# Tuning a nanobody against a PTS EIIA domain

The target is a PTS EIIA type-2 domain-containing protein from Lactobacillus, or possibly one domain of it. Its site combines helices, strands and loops, with hydrophobic side chains set among polar and charged ones.

Target sequence: MLEKSKAKKDLFKGKDDSITNQKSTFQEIATSIAKIMKIDSDEVLASLESREKVNNTALVQGLALPHIILKENFSPWLYVFTSDKCIADWDCLDDSKVKILICLVIPQKVNQQDDNFKKIRHVISKLAEDDIVSQISKAKTAKQVINILENRR

Starting nanobody: EVQLLESGGGEVQPGGSLRLSCAASGFLIGNLIVSWYRQAPGKQREWVSEIFLRDNTNYAESVKGRFTISRDNAKNTLYLQMSSLRAEDTAVYYCAKGGLEDDPDEISHWGQGTLVTVKP

Computed backbone of the complex, before any changes:
């Protein structure tokens, strides 16, 4: 009956696409996450846009780390999105174009003792390492990005 | 290039307060974990506090309730508000890109530090 909630306990989900602009990328990500979580895609999109308005979530070497903070209760997780065509209107600090997104999907009221939350903290800390970002920048698919992140937890 | 520049250290009486700042460039402090560490004379560098995500914060037990980490994303600056200072808080304070959850030896970007001296 409620077996679909088990998918929300996995740390990673991913998708590969060919989208070339930030707005369409956010719309596609919002649609995908909303379908996975069975929530309104407008909530997801608004959260993405609200975080991006604070400052650019792009890092370096084509990698961005968008934040999605949702009002529902769930174990936090990561949505990995790649585009084989760079997102032309979304620049990293080093002037590279974003092509790989690691989206943080987190409840407003996070349980800091949650196992996934602890793993996410480690992933974010590893993204501060130049070597890890360099490895990710060479990935062609979301699965490759996930494999890199799982091996460095 | 990533740079971290601490300021705000100085001498203070026991029970006093100081506010440390860390100006960051080459990355946006709102995107990653950023943290404060400290190193007392003759001791190993130790984690003090971290901030990440939507202002999630963690503190070392020795400073809980006395220190407050914060950041100003528009100024790309990390802060440490220190109050009720004690002699054992005397140390060089460092900001770092990254945090305690990784091996501290793997942190590649440190500031040069700012000295806090709490007079006996």

All structures and binding outcomes here are computed predictions, with no experimental measurement behind them. Residues are numbered sequentially along each chain, without an antibody scheme. Each mutant is built on and compared with the template, the best design so far, and substitutions always belong to the binder.

## 1. N31Y

What does N31Y do in CDR1? It is predicted to be strongly deleterious. Binder N31 hydrogen-bonds to target R51 and the backbone of target N56, and rests against target T57 and L59. The mutant cannot be placed reliably, which suggests that the ring does not fit where the small amide does.

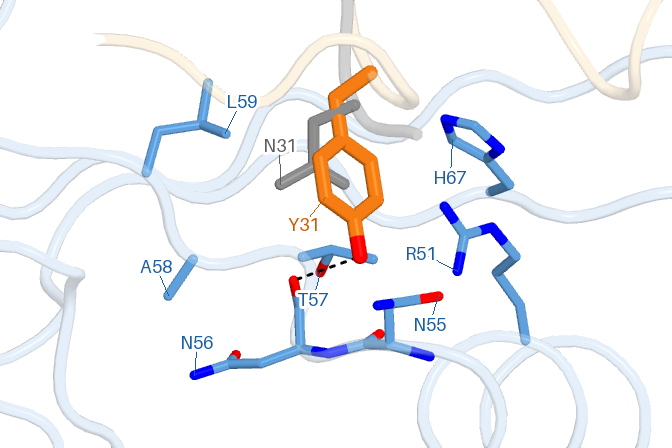
N31Y, with the old side chain gray, the new one orange and target residues, including R51, N56, T57 and L59, blue. In every panel, a dashed line is a polar contact in that particular model; some don't hold up in repeat predictions, and the text doesn't count them.

## 2. G30S

How does G30S fare next door? It is predicted to be neutral, so the template stays. A backbone hydrogen bond to target R51 gives way to a serine bond to target N55. Binder L100 also gains target H122 while binder L28 loses target N56, and these trades may cancel.

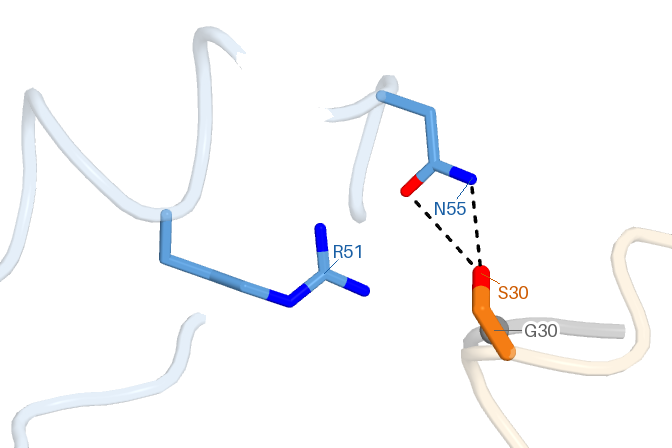
G30S beside target R51 and N55.

## 3. G30E/F52Q/K97V

What follows from changing all three CDRs with G30E/F52Q/K97V? The combination is expected to reduce affinity sharply. In the template, binder G30 bonds to target R51, binder F52 lies against target F117 and R121, and binder K97 meets target A128. No dependable binding mode emerges for the mutant. Losing the aromatic ring is a plausible cost, but no single substitution can be blamed.

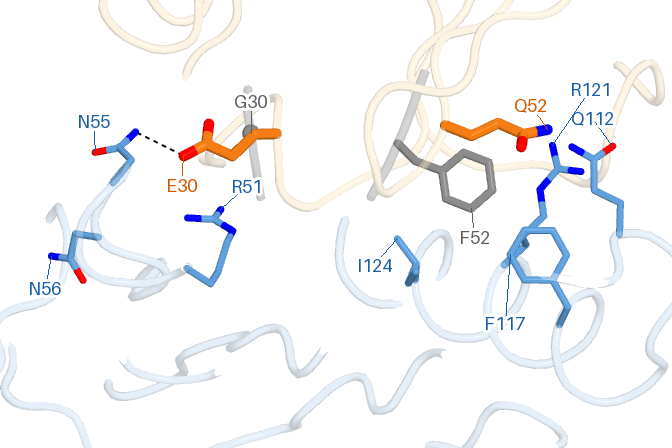
G30E and F52Q with target residues including R51, N55, F117 and R121.

## 4. G99V

Does G99V in CDR3 make a difference? It is predicted to be beneficial, and this mutant becomes the template. Glycine only grazes target S125, and valine only grazes target R121 and S125, so contacts explain little. Replacing a flexible glycine may steady the loop.

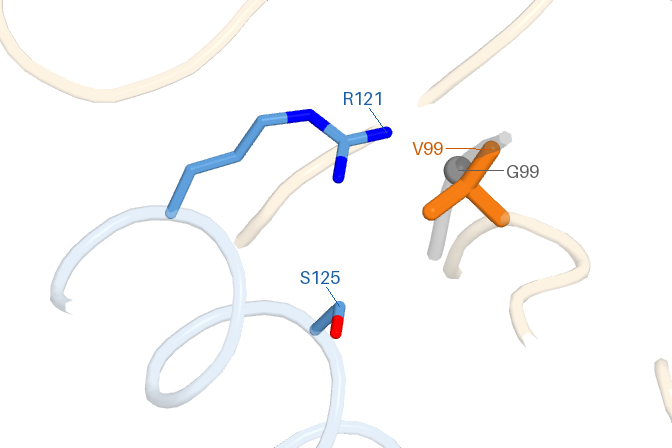
G99V near target R121 and S125.

## 5. L28F/N56V/D105S

What about L28F/N56V/D105S? This set is expected to enhance affinity, and all three substitutions join V99 in the template.

Binder L28 lies against target N55 and N56, whereas F28 meets target N55 and L93. At binder position 56, asparagine contacts target F117, while valine also reaches target V110 and Q112. Position 105 has no lasting contact either way. Hydrogen bonds appear from binder N31 to target N55 and from binder N58 to target Q112, though binder I33 loses target R121. Broader nonpolar packing and the added bonds may explain the gain, but the credit cannot be divided.

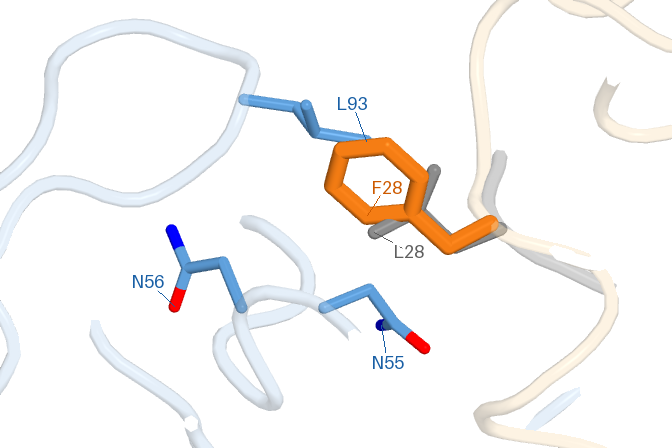
L28F with target N55, N56 and L93.

## 6. V99A

What happens when V99A trims the new valine? The prediction is neutral, and valine stays. Light contact with target R121 and S125 becomes backbone hydrogen bonding. Other contacts form nearby, but binder E101 loses its hold on target S125. Either small nonpolar side chain appears to serve at position 99.

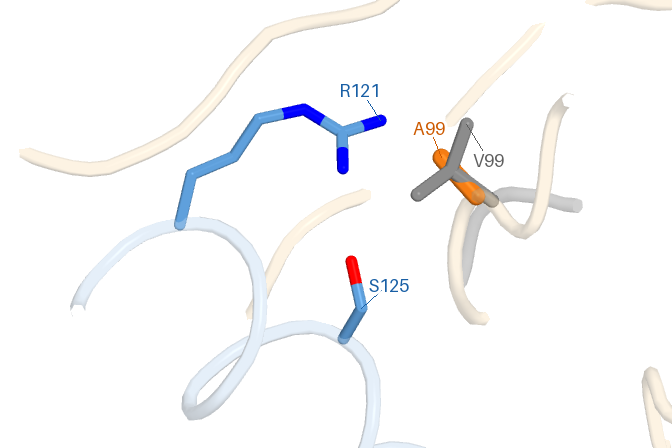
V99A next to target R121 and S125.

## 7. F27W/E101M/S108P

How does the template respond to F27W/E101M/S108P? Affinity is expected to fall steeply. Binder E101 forms a salt bridge with target R121 and a hydrogen bond with target S125, and methionine keeps neither. Position 27 loses its faint touch on target L93, position 108 still has no stable contact, and binder N31 loses its bond to target N55. The missing carboxylate is a likely contributor, although the tryptophan or proline could also distort the loops.

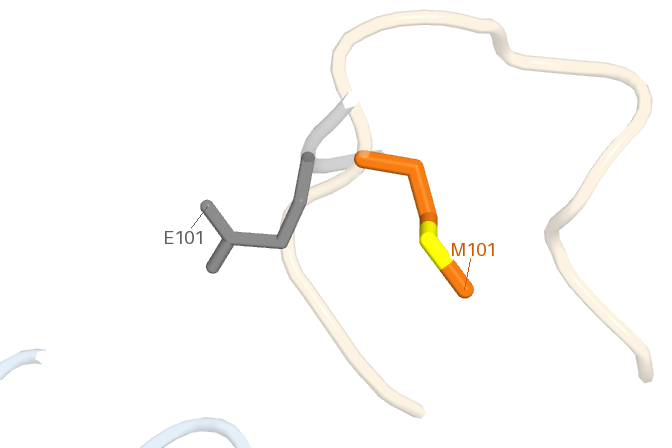
E101M, with the old binder laid onto the new pose and no target residue close enough to draw.

## 8. G26A

Does adding a methyl group through G26A matter? It is predicted to be neutral and is not carried forward. Both residues merely brush target L93, consistent with a peripheral position that has room for alanine.

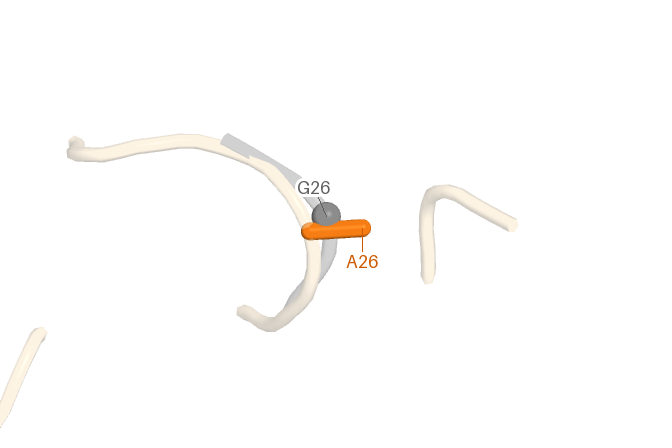
G26A, with no target residue near enough to show.

## 9. V56Y/N58E/S105Y

What do two tyrosines and an acid bring in V56Y/N58E/S105Y? Together they are predicted to be deleterious. Binder Y56 keeps valine's partners, target V110, Q112 and F117, and binder Y105 newly reaches target K126, E129 and I132. However, binder E58 lacks asparagine's hydrogen bond to target Q112, and binder L53 loses target F117. The added contacts apparently fail to repay those that are disturbed.

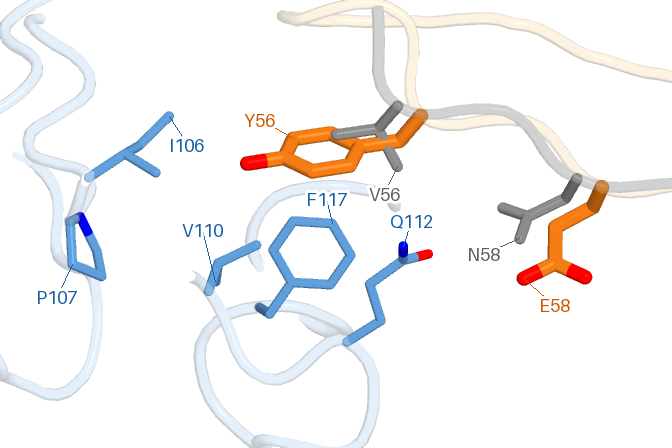
V56Y and N58E among target residues including V110, Q112 and F117.

## 10. L53F/R54L/D102N

Where does L53F/R54L/D102N lead? It is expected to reduce affinity. At binder position 53, phenylalanine keeps target F117 and adds target L104, I106 and I120, but gives up target I124. Binder L54 retains target I69 and adds target I106 and V110, while position 102 remains without a stable partner. More hydrophobic contact need not mean a better fit, though this mutant alone cannot assign the cause.

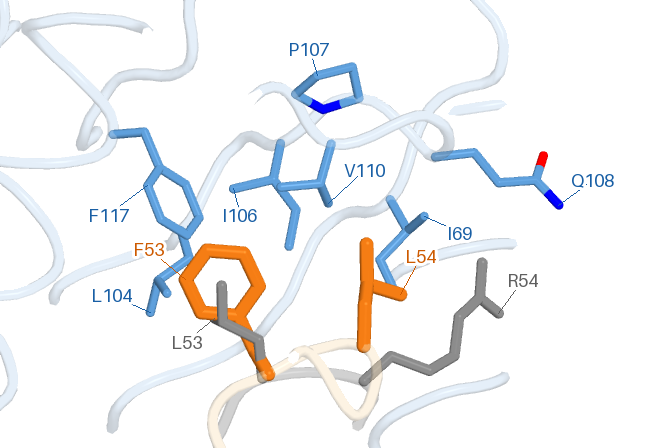
L53F and R54L with target residues including I69, L104, I106, V110 and F117.

## 11. L32I

What does the isomer swap L32I do? It is predicted to be strongly deleterious. Leucine sits against target L127 and A128, whereas isoleucine only skims target I124 and A128. Branching closer to the backbone probably spoils the fit against this helix, even though the side chain remains hydrophobic.

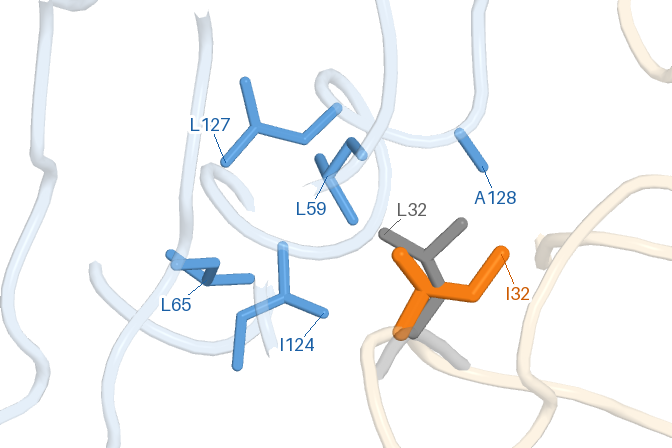
L32I with target L59, L65, I124, L127 and A128.

## 12. F27Y

And what of F27Y, which adds one hydroxyl? A large reduction in affinity is expected. Both rings make only glancing contact with target L93, and binder L32 even gains target I124, so the contacts do not explain the result. Binder F27 may help to shape CDR1.

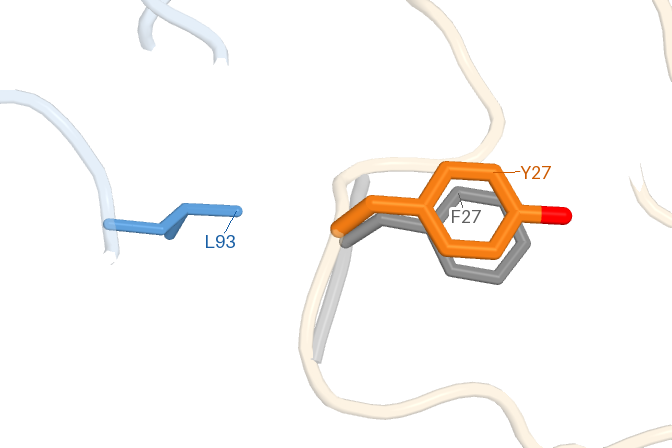
F27Y near target L93.

## 13. V99D

How does a charge at position 99, V99D, compare with valine? It is predicted to be highly deleterious. Valine lightly touches target R121 and S125, but the aspartate mutant has no trustworthy placement, despite the nearby arginine. Since alanine is tolerated, the cost may come from partly burying a charge without a well-aligned partner.

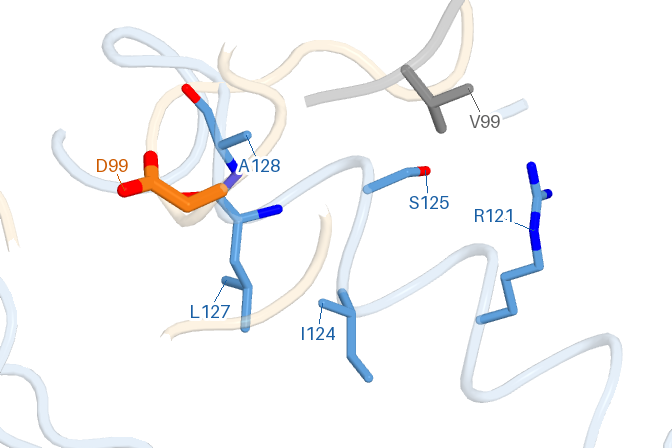
V99D laid onto the earlier design's pose, with target R121, I124, S125, L127 and A128.

## 14. I107V

Does shortening a CDR3 side chain with I107V shift the outcome? Expected affinity is about unchanged, and the template keeps isoleucine. Neither residue holds a contact with the target. New hydrogen bonds from binder E101 to target H122 and from binder S108 to the backbone of target A128 bring no clear advantage.

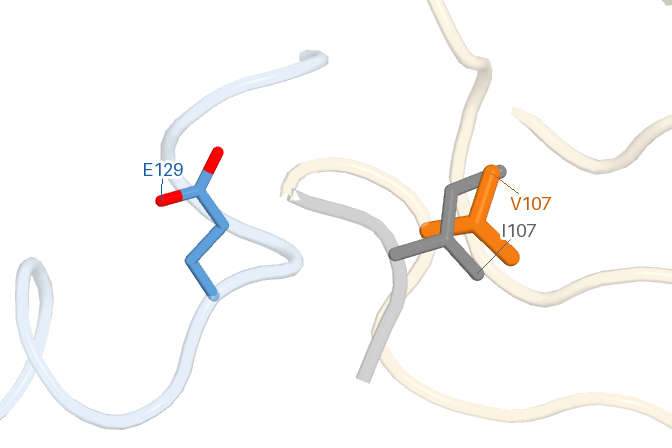
I107V with target E129.

## 15. D102Y

What comes of D102Y in the same loop? This substitution is predicted to be severely deleterious. Binder D102 has no persistent target contact, yet the mutant's position on the target becomes uncertain. The contacts offer no explanation, though a change in CDR3 conformation is possible.

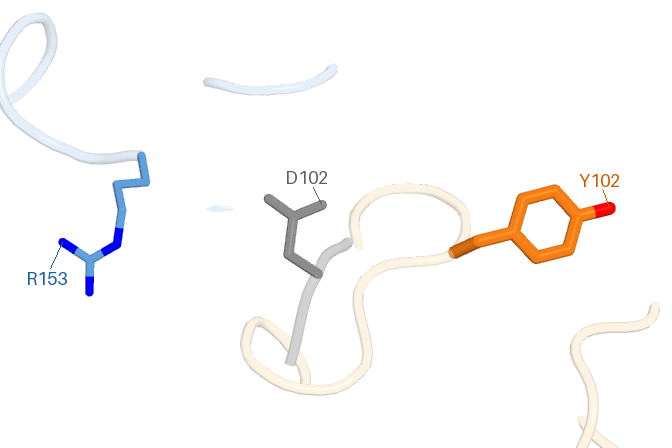
D102Y laid onto the earlier design's pose, with target R153.

## 16. L53F

How does L53F behave alone? It is expected to reduce affinity greatly. Leucine's contacts with target F117 and I124 are exchanged for target H67, L104 and I106. Binder N31, I33 and V56 also lose target N55, S125 and F117, respectively, suggesting that the larger ring unsettles the wider interface. The milder loss in mutant 10 hints that its other substitutions partly accommodate the ring.

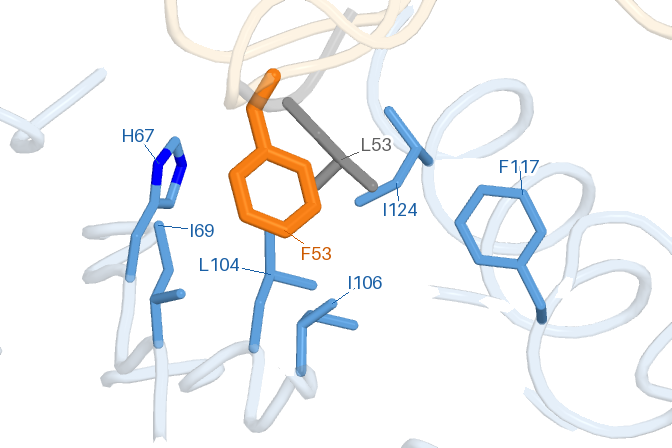
L53F among target H67, I69, L104, I106, F117 and I124.

## 17. E106N

What is the effect of removing a negative charge with E106N? It is predicted to be strongly deleterious. Binder E106 lies near target E129, so relief of repulsion would seem plausible, but both old and new side chains scarcely touch it. Binder N31 loses its bond to target N55 and binder V56 loses target V110, pointing to a possible indirect effect.

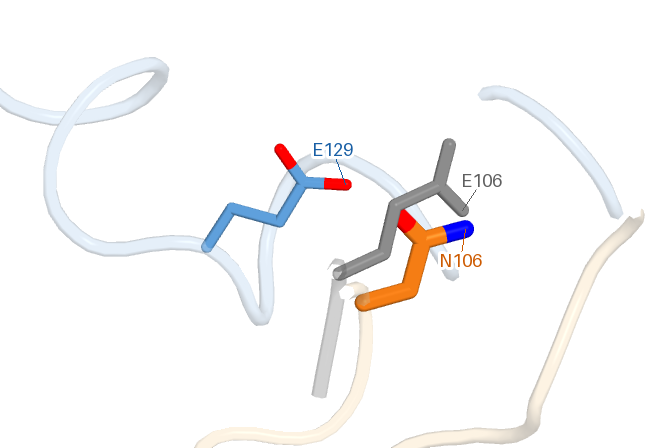
E106N beside target E129.

## 18. F28M/N31L/I107Y

How does F28M/N31L/I107Y turn out? Predicted affinity drops sharply. Binder M28 keeps target N55 but loses target L93, and position 107 stays unengaged. Binder L31 keeps target T57 and L59 and adds target L65 and H67, but cannot reproduce the amide's hydrogen bonds. The bonds from binder G30 to target R51 and binder N58 to target Q112 also vanish. As with N31Y, losing asparagine is a likely cause, though it is not isolated here.

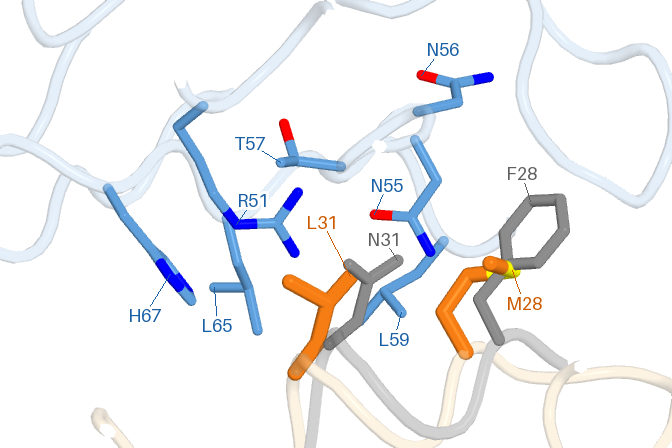
N31L and F28M with target residues including R51, N55, T57, L59, L65 and H67.

## What the predictions favor

The best design is mutant 5, which carries L28F/N56V/G99V/D105S and is predicted to be far better than the start, with a confidently modelled interface.

Final sequence: EVQLLESGGGEVQPGGSLRLSCAASGFFIGNLIVSWYRQAPGKQREWVSEIFLRDVTNYAESVKGRFTISRDNAKNTLYLQMSSLRAEDTAVYYCAKGVLEDDPSEISHWGQGTLVTVKP

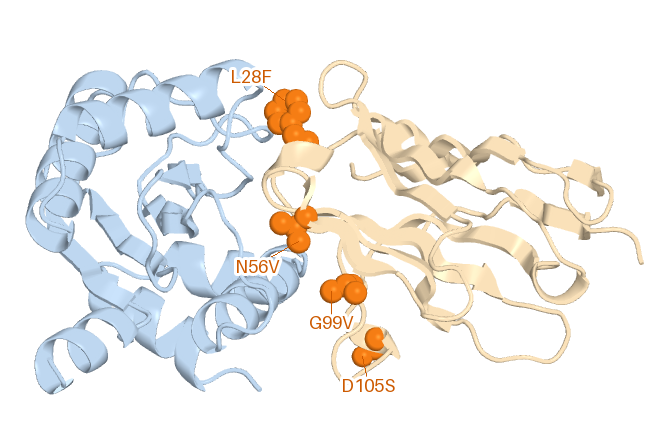
The final complex, with the target pale blue, the binder pale orange and side chains that differ from the start as orange spheres.

In CDR1, the predictions favor asparagine at 31 to bond with target R51, N55 and N56, and leucine at 32 against target L127 and A128. In CDR2, they favor leucine at 53 against target F117 and I124. Binder F28 and V56 supply further packing, though their benefit is seen only jointly with S105. Binder I33 and F52 add nonpolar contact, and the amide of binder N58 bonds to target Q112.

Target R121 is paired with two acids, binder E50 and E101, while nearby binder position 99 does best small and nonpolar. The predictions argue against bulky replacements at 31 or 53, isoleucine at 32 and aspartate at 99. They also favor keeping binder F27, D102 and E106, where single substitutions are costly despite little direct contact with the target.